# Designing a minibinder for a bacterial MoaF-like domain-containing protein

Target sequence: MPTIEYMASNTPSPYVFPAVGNLYEVDYGGDLLVRLEFHSISSLTIYGMKGKYKDFVETVKIEVTPLRQDVFMVAWQEENQTTVVHVEDFGKGVIYANITKPGNEFMRIEGPFRRVE

Starting binder sequence: QDLFSEMSPAERERFLDRLIEVEENVENSENYPGGAAEFLERIRERLGSGDAEAFDAALRERRREREAAAQQ

Co-folded model of the target and the binder:
């Protein structure tokens, strides 16, 4: 069984997070059409594109954990204390989102995503 | 460290352009009843207090650059 030391390899790539400097759009269905602008390994701006989330904008500090080639866990907390964990699969073009809102509301959603810019 | 100062110059430019585009639409937004002023204040809060002056200056400069480009 590999130890934590093997998992903490200092070898670069293929685990470089590919999203930095790019804008993506994810379609979770319904009104949940969202754009994600990754400013750096630690910073993301979220844009709501339609419905009740239209024109919503929030910039958040993120934590990125490489899981495997092309697959990254991205986690953050929003100002209203909503906690989000993404699994972003750049190979399959799908984001899986686990969202916990204040009051213990829990959403598990997923949708296709694509680079817009 | 503040979120805006951590951005590269190229990313700041893209970010500011996107904020300017959203700002044009928020005057009637239920998410921002105070309009553009409220929108920008919420952005400043998330970027961090140390970044507020730098953000405001960069936004002014980017608006001027966009105006100059539109006149070409």
């Amino acid at each position: 069984m590999p130890t934590i030391e093997y998992m903490a390899s200092n070898t670069p790539s293929p685990y470089v997070f590919p999203a930095v400097g790019n804008l993506y759009e994810v379609d979770y269905g319904g009104d949940l059409l969202v754009r994600l602008e990754f400013h750096s390994i630690s910073s993301l701006t979220i844009y709501g594109m339609k419905g009740k989330y239209k024109d919503f904008v929030e910039t958040v500090k993120i934590e990125v954990t490489p899981l495997r080639q092309d697959v990254f866990m991205v986690a953050w907390q929003e100002e209203n204390q909503t906690t989000v964990v993404h699994v972003e699969d750049f190979g399959k073009g799908v984001i899986y989102a686990n969202i916990t809102k204040p009051g213990n509301e829990f959403m598990r959603i997923e949708g296709p995503f694509r680079r817009v810019e | 460290q503040d979120l805006f100062s951590e951005m590269s110059p190229a990313e700041r430019e893209r970010f500011l352009d996107r904020l300017i585009e959203v700002e044009e639409n928020v005057e009637n937004s239920e998410n921002y009843p105070g309009g553009a002023a409220e929108f920008l204040e919420r952005i400043r809060e998330r970027l961090g207090s140390g970044d507020a002056e730098a953000f405001d200056a960069a936004l002014r400069e980017r608006r001027r650059e966009r105006e100059a480009a539109a006149q070409q």

Every structure and binding outcome described here is a computational prediction, not a measurement.

## The first helix and the loop before it

With the starting binder as the reference, the first design changes Met7 to Gln and is predicted to weaken binding greatly. Met7 lies in the loop before helix 1 and rests against the target's His39. With glutamine, the binder cannot be placed reliably on the target, suggesting that a polar amide is a poor substitute for methionine's flexible, nonpolar chain.

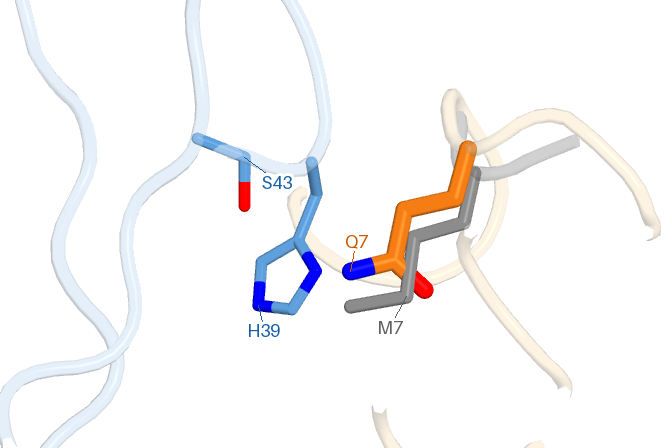
Met7 to Gln near target His39 and Ser43, with the old side chain in gray, the new one in orange and target residues in blue. Throughout, dashed lines are the polar contacts of just the one model drawn; some don't hold up in repeat predictions, and the text doesn't count them.

Changing Glu11 to Phe, in helix 1, is also predicted to weaken binding greatly. The glutamate touches target Glu37 and His39 and hydrogen bonds to the histidine, although its negative charge sits close to that of Glu37. Phenylalanine removes this repulsion but gives no dependable complex, perhaps because the ring needs more room than is available.

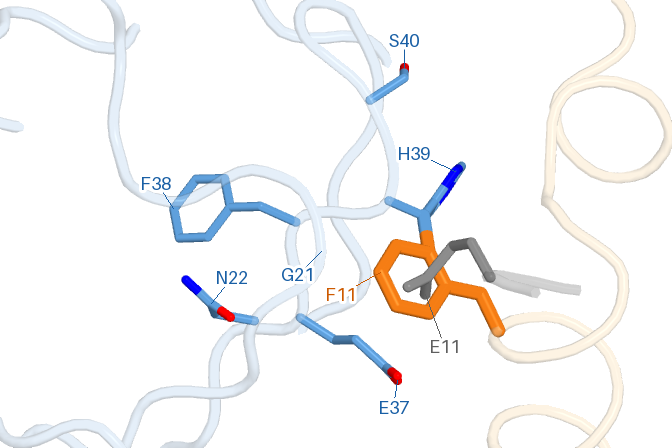
Glu11 to Phe, with target residues including Glu37, Phe38 and His39.

Glu11 to Arg is predicted to weaken binding, though less severely. A positive side chain could in principle pair with target Glu37, yet the binder's position becomes uncertain and no such pair can be established. Opposite charge alone appears insufficient here.

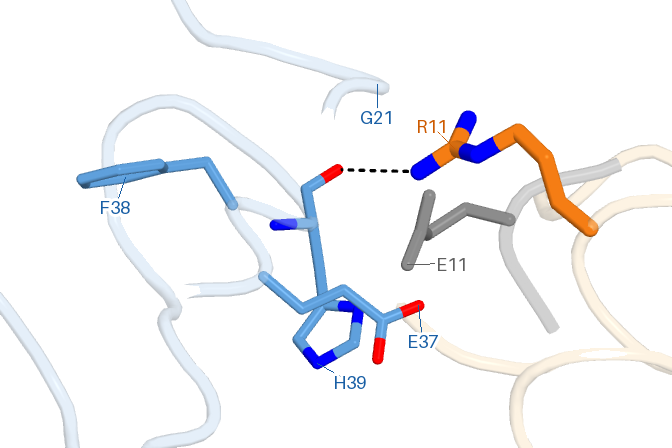
Glu11 to Arg beside target Gly21, Glu37, Phe38 and His39.

## The two helices against the target's strands

Two changes in helix 1, Phe15 to Leu and Arg18 to Trp, are together predicted to weaken binding sharply. In the reference, Phe15 lies against target His39 and Thr45, while Arg18 touches target Leu23 and Tyr47 and forms salt bridges with Glu37 and Glu117. The new design has no reliable placement. Losing the aromatic ring at 15 or the charge at 18 could each be responsible.

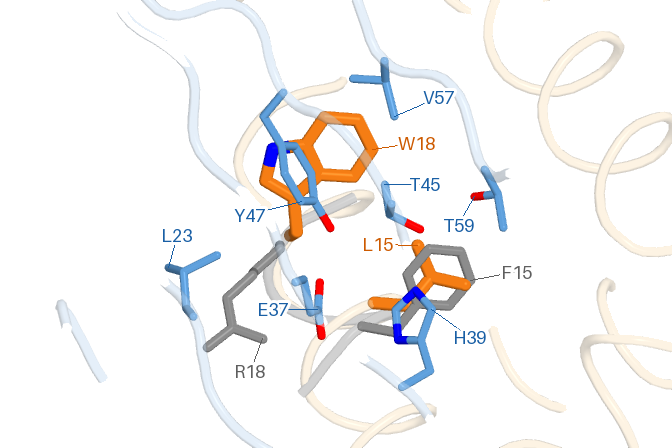
Phe15 to Leu and Arg18 to Trp, overlaid on the reference pose near target Glu37, His39, Thr45 and Tyr47.

Combining Leu19 to Trp in helix 1 with Arg46 to Ala in helix 2 is predicted to weaken binding greatly. Leu19 only grazes target Val57, whereas Arg46 forms a salt bridge with target Glu58, bonds to the backbone of Thr59 and touches Glu79. Alanine cannot make those polar interactions, and tryptophan adds bulk, but the modelled complex is too uncertain to show which matters.

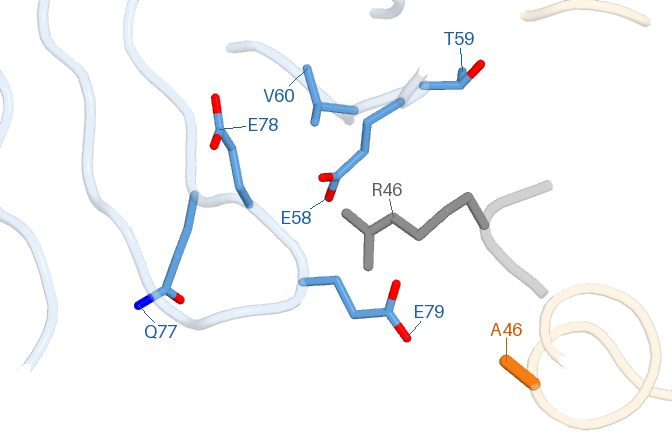
Arg46 to Ala, overlaid on the reference pose near target Glu58, Thr59 and Glu79.

The next design pairs Glu11 to Arg with Arg46 to Asn and is predicted to weaken binding. The binder shifts: Arg11 bonds to the backbone of target Val64, and Asn46 meets target Leu67, Val71 and Arg68. Meanwhile, binder Leu3 leaves target Lys61, and binder Arg18 stops packing against target Leu23 and Glu37. The new contacts apparently do not repay the loss of the original arrangement.

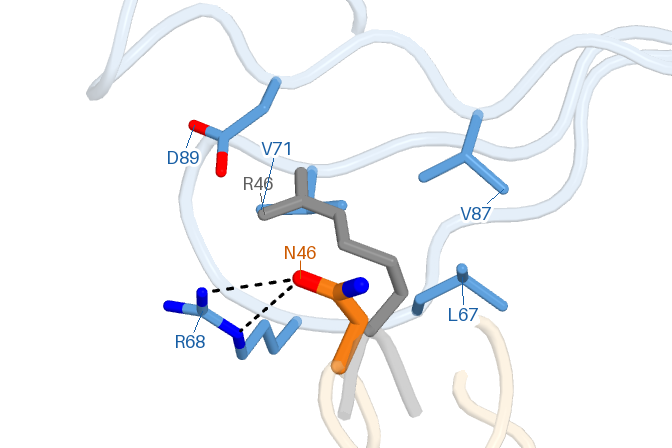
Arg46 to Asn near target Leu67, Arg68 and Val71, with the old binder overlaid on the new pose.

Glu11 to Ala is predicted to strengthen binding greatly. Alanine gives up the hydrogen bond to target His39 but still touches Glu37, now without a like charge. Binder Leu3 and Met7 gain contact with target Thr59, and binder Glu6 bonds to target Ser40, although Phe15 and Arg18 lose some packing. Since phenylalanine and arginine also remove the negative charge, the benefit probably depends on doing so with a small side chain. This design becomes the reference.

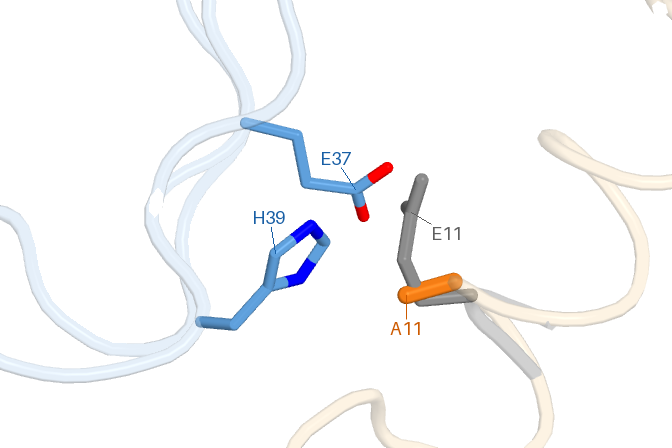
Glu11 to Ala beside target Glu37 and His39, with the old binder overlaid on the new pose.

## The binder's loops and the patch around target Val57

Changing Glu6 to Leu in the opening loop and Phe39 to Leu in helix 2 is predicted to weaken binding greatly. Leu6 cannot keep the hydrogen bond to target Ser40 and merely brushes His39, while Leu39 loses the ring's contact with target Val57. Binder Arg18 also loses a bond to the backbone of target Phe56, and binder Tyr32 leaves target Asp55. Either change could account for the decline.

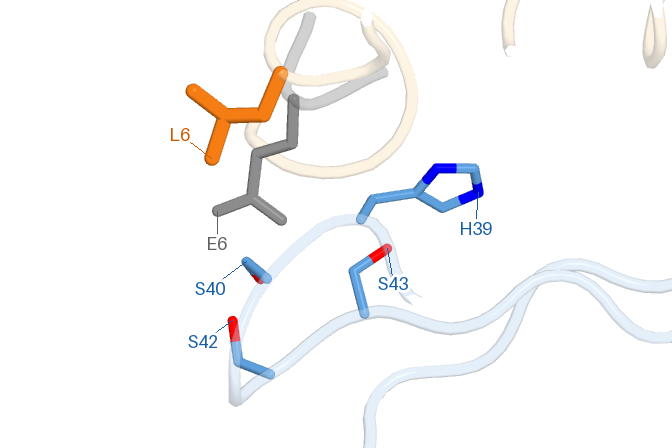
Glu6 to Leu beside target His39, Ser40, Ser42 and Ser43.

Leu19 to Glu, made with Glu30 to Leu in the loop between the helices, is predicted to weaken binding severely. In the current reference, Leu19 sits against target Val57 and Glu30 scarcely reaches target Lys52. No trustworthy arrangement emerges for the new design. Placing a carboxylate against valine is a plausible cause, though the paired changes leave this unproven.

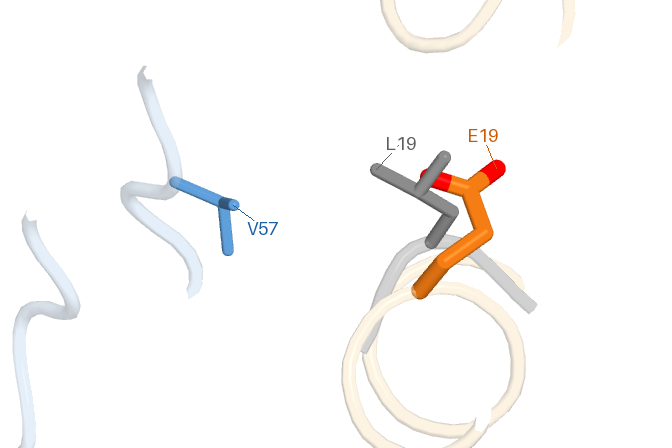
Leu19 to Glu next to target Val57.

Together, Glu6 to Gln and Leu19 to Arg are likewise predicted to weaken binding greatly. They alter the side chains that meet target Ser40 and Val57, respectively, and the binder's placement becomes unreliable. Both charges have now fared poorly at position 19, consistent with a need for nonpolar packing, but each comes with a second change.

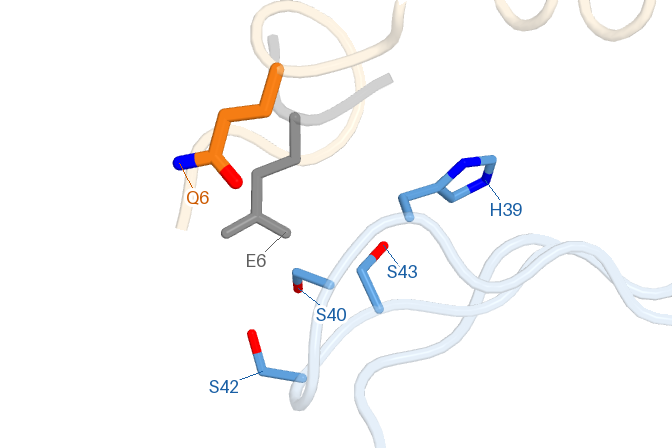
Glu6 to Gln, overlaid on the reference pose near target His39, Ser40, Ser42 and Ser43.

Glu6 to Leu with Phe39 to Ser is predicted to weaken binding. Leu6 trades the bond to target Ser40 for glancing contacts, and both binder positions 39 and 19 lose their packing against target Val57. The penalty is smaller than when Leu39 accompanies Leu6, possibly because binder Arg18, Asn31 and Tyr32 find new contacts along the target's Asp55 and Phe56.

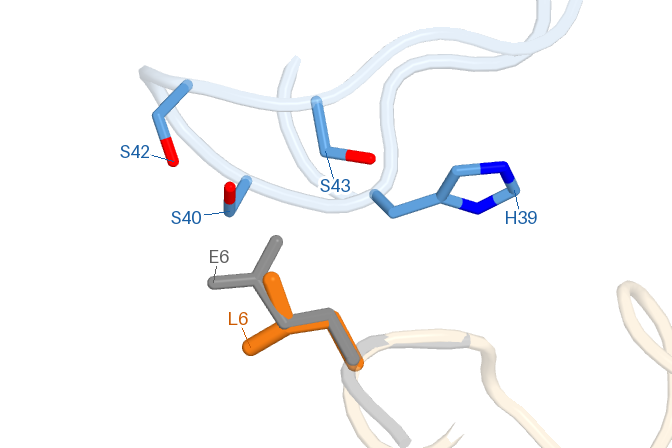
Glu6 to Leu in the Ser39 design, near target His39, Ser40, Ser42 and Ser43.

## The second helix near target Glu58 and Glu79

Two adjacent changes in helix 2, Glu45 to Arg and Arg46 to Gln, are predicted to strengthen binding. Glu45 places a negative charge near target Glu79, whereas Arg45 forms a salt bridge with it. Gln46 gives up the arginine's salt bridge to target Glu58 and its contacts with Gln77 and Glu78, instead resting against Glu58 and bonding to the backbone of Thr59. Binder Arg42 takes over the bridge to Glu58, while binder Met7 loses contact with Thr59.

Better charge matching probably contributes, although neither change is tested alone. Both are carried forward with Ala11 in the new reference.

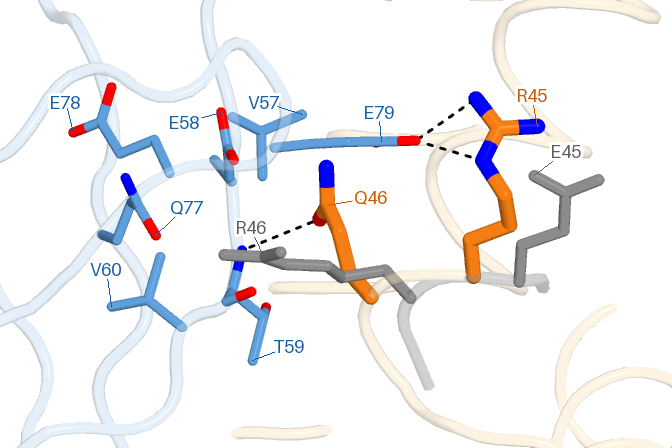
Glu45 to Arg and Arg46 to Gln, with target residues including Glu58, Thr59 and Glu79.

## The target surface from Glu37 to Tyr47

Shortening Glu6 to Ser is predicted to weaken binding. The loop's hydrogen bond moves from target Ser40 to Ser43, which binder Leu3 now also touches. A hydrogen bond survives, so the contacts do not clearly explain the decline; glutamate's reach or charge may matter.

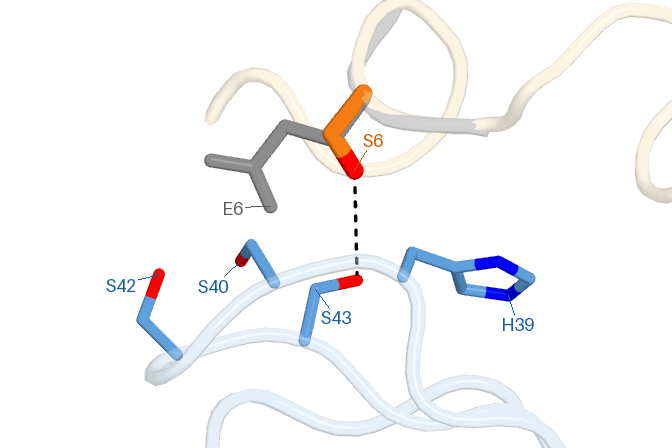
Glu6 to Ser among target His39, Ser40, Ser42 and Ser43.

In helix 1, Phe15 to Ile is predicted to weaken binding greatly. Isoleucine retains the backbone hydrogen bond to target Tyr47 but loses the ring's packing against Thr45 and Val57. Binder Leu19 also leaves Val57, and the opening loop loses contacts with target Ser40 and Thr59, despite some gains by Gln46. Both side chains are hydrophobic, so the ring's size and flat shape appear to be what counts.

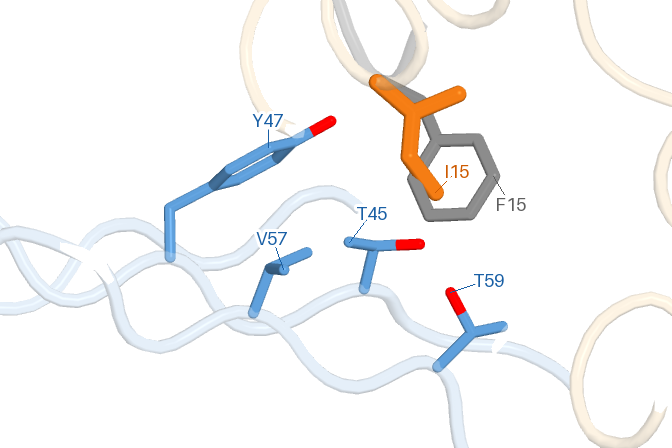
Phe15 to Ile near target Thr45, Tyr47, Val57 and Thr59.

A design with Ala11 to Lys is predicted to weaken binding sharply. In this reference, alanine only lightly contacts target Glu37, His39 and Tyr47. Lysine makes no salt bridge with Glu37 and instead grazes target Gly21 as the binder shifts, losing contacts with target Leu23, Ser40 and Thr59. This supports the inference that position 11 has little room.

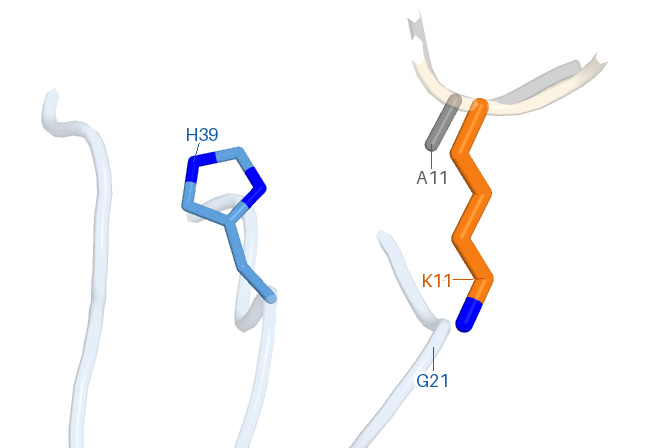
Ala11 to Lys near target Gly21 and His39, with the old binder overlaid on the new pose.

Arg14 to Asn, also in helix 1, is predicted to leave binding essentially unchanged. Arginine lies against target Leu23 and Tyr47 and forms a salt bridge with Glu37, whereas asparagine only skims Glu37. Other contacts rearrange and may compensate: binder Ala11 settles against target His39, and binder Glu6 switches from target Ser40 to Ser42. A salt bridge can thus be present yet dispensable. The reference keeps Arg14.

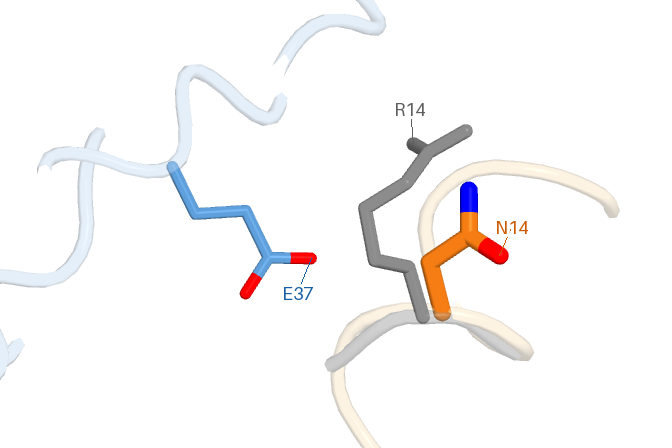
Arg14 to Asn beside target Glu37.

## The whole interface

The best design carries Glu11 to Ala, Glu45 to Arg and Arg46 to Gln, which together are predicted to strengthen binding greatly over the start.

Final binder sequence: QDLFSEMSPAARERFLDRLIEVEENVENSENYPGGAAEFLERIRRQLGSGDAEAFDAALRERRREREAAAQQ

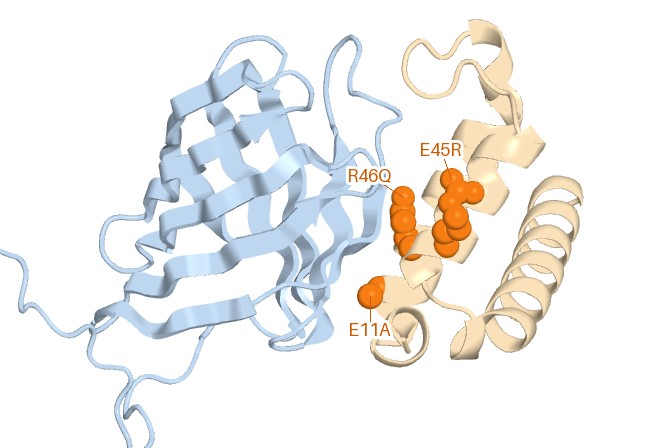
The final complex, with the target in pale blue, the binder in pale orange and side chains that differ from the start as orange spheres.

The predictions favor a hydrophobic center, with binder Phe15, Leu19 and Phe39 around target Val57, flanked by binder Leu3 and Leu47 on target Thr59. The evidence is clearest for an aromatic ring at 15, since positions 19 and 39 change only in pairs. In the opening loop, they favor nonpolar Met7 against target His39 and Glu6 within reach of target Ser40. Binder Arg18, Asn31 and Tyr32 add hydrogen bonds to the target backbone between Lys52 and Val57, though their individual contributions are untested.

Near the target's acidic residues, the preferred side chain seems to depend on space. Beside target Glu37, the predictions favor a small, neutral residue at binder position 11, while position 14 accepts arginine or asparagine. Opposite target Glu58 and Glu79, they favor arginines at 42 and 45 alongside glutamine at 46. They argue against bulk or charge at 11, an acidic residue facing target Glu79, and changes that shrink or add charge to the hydrophobic center.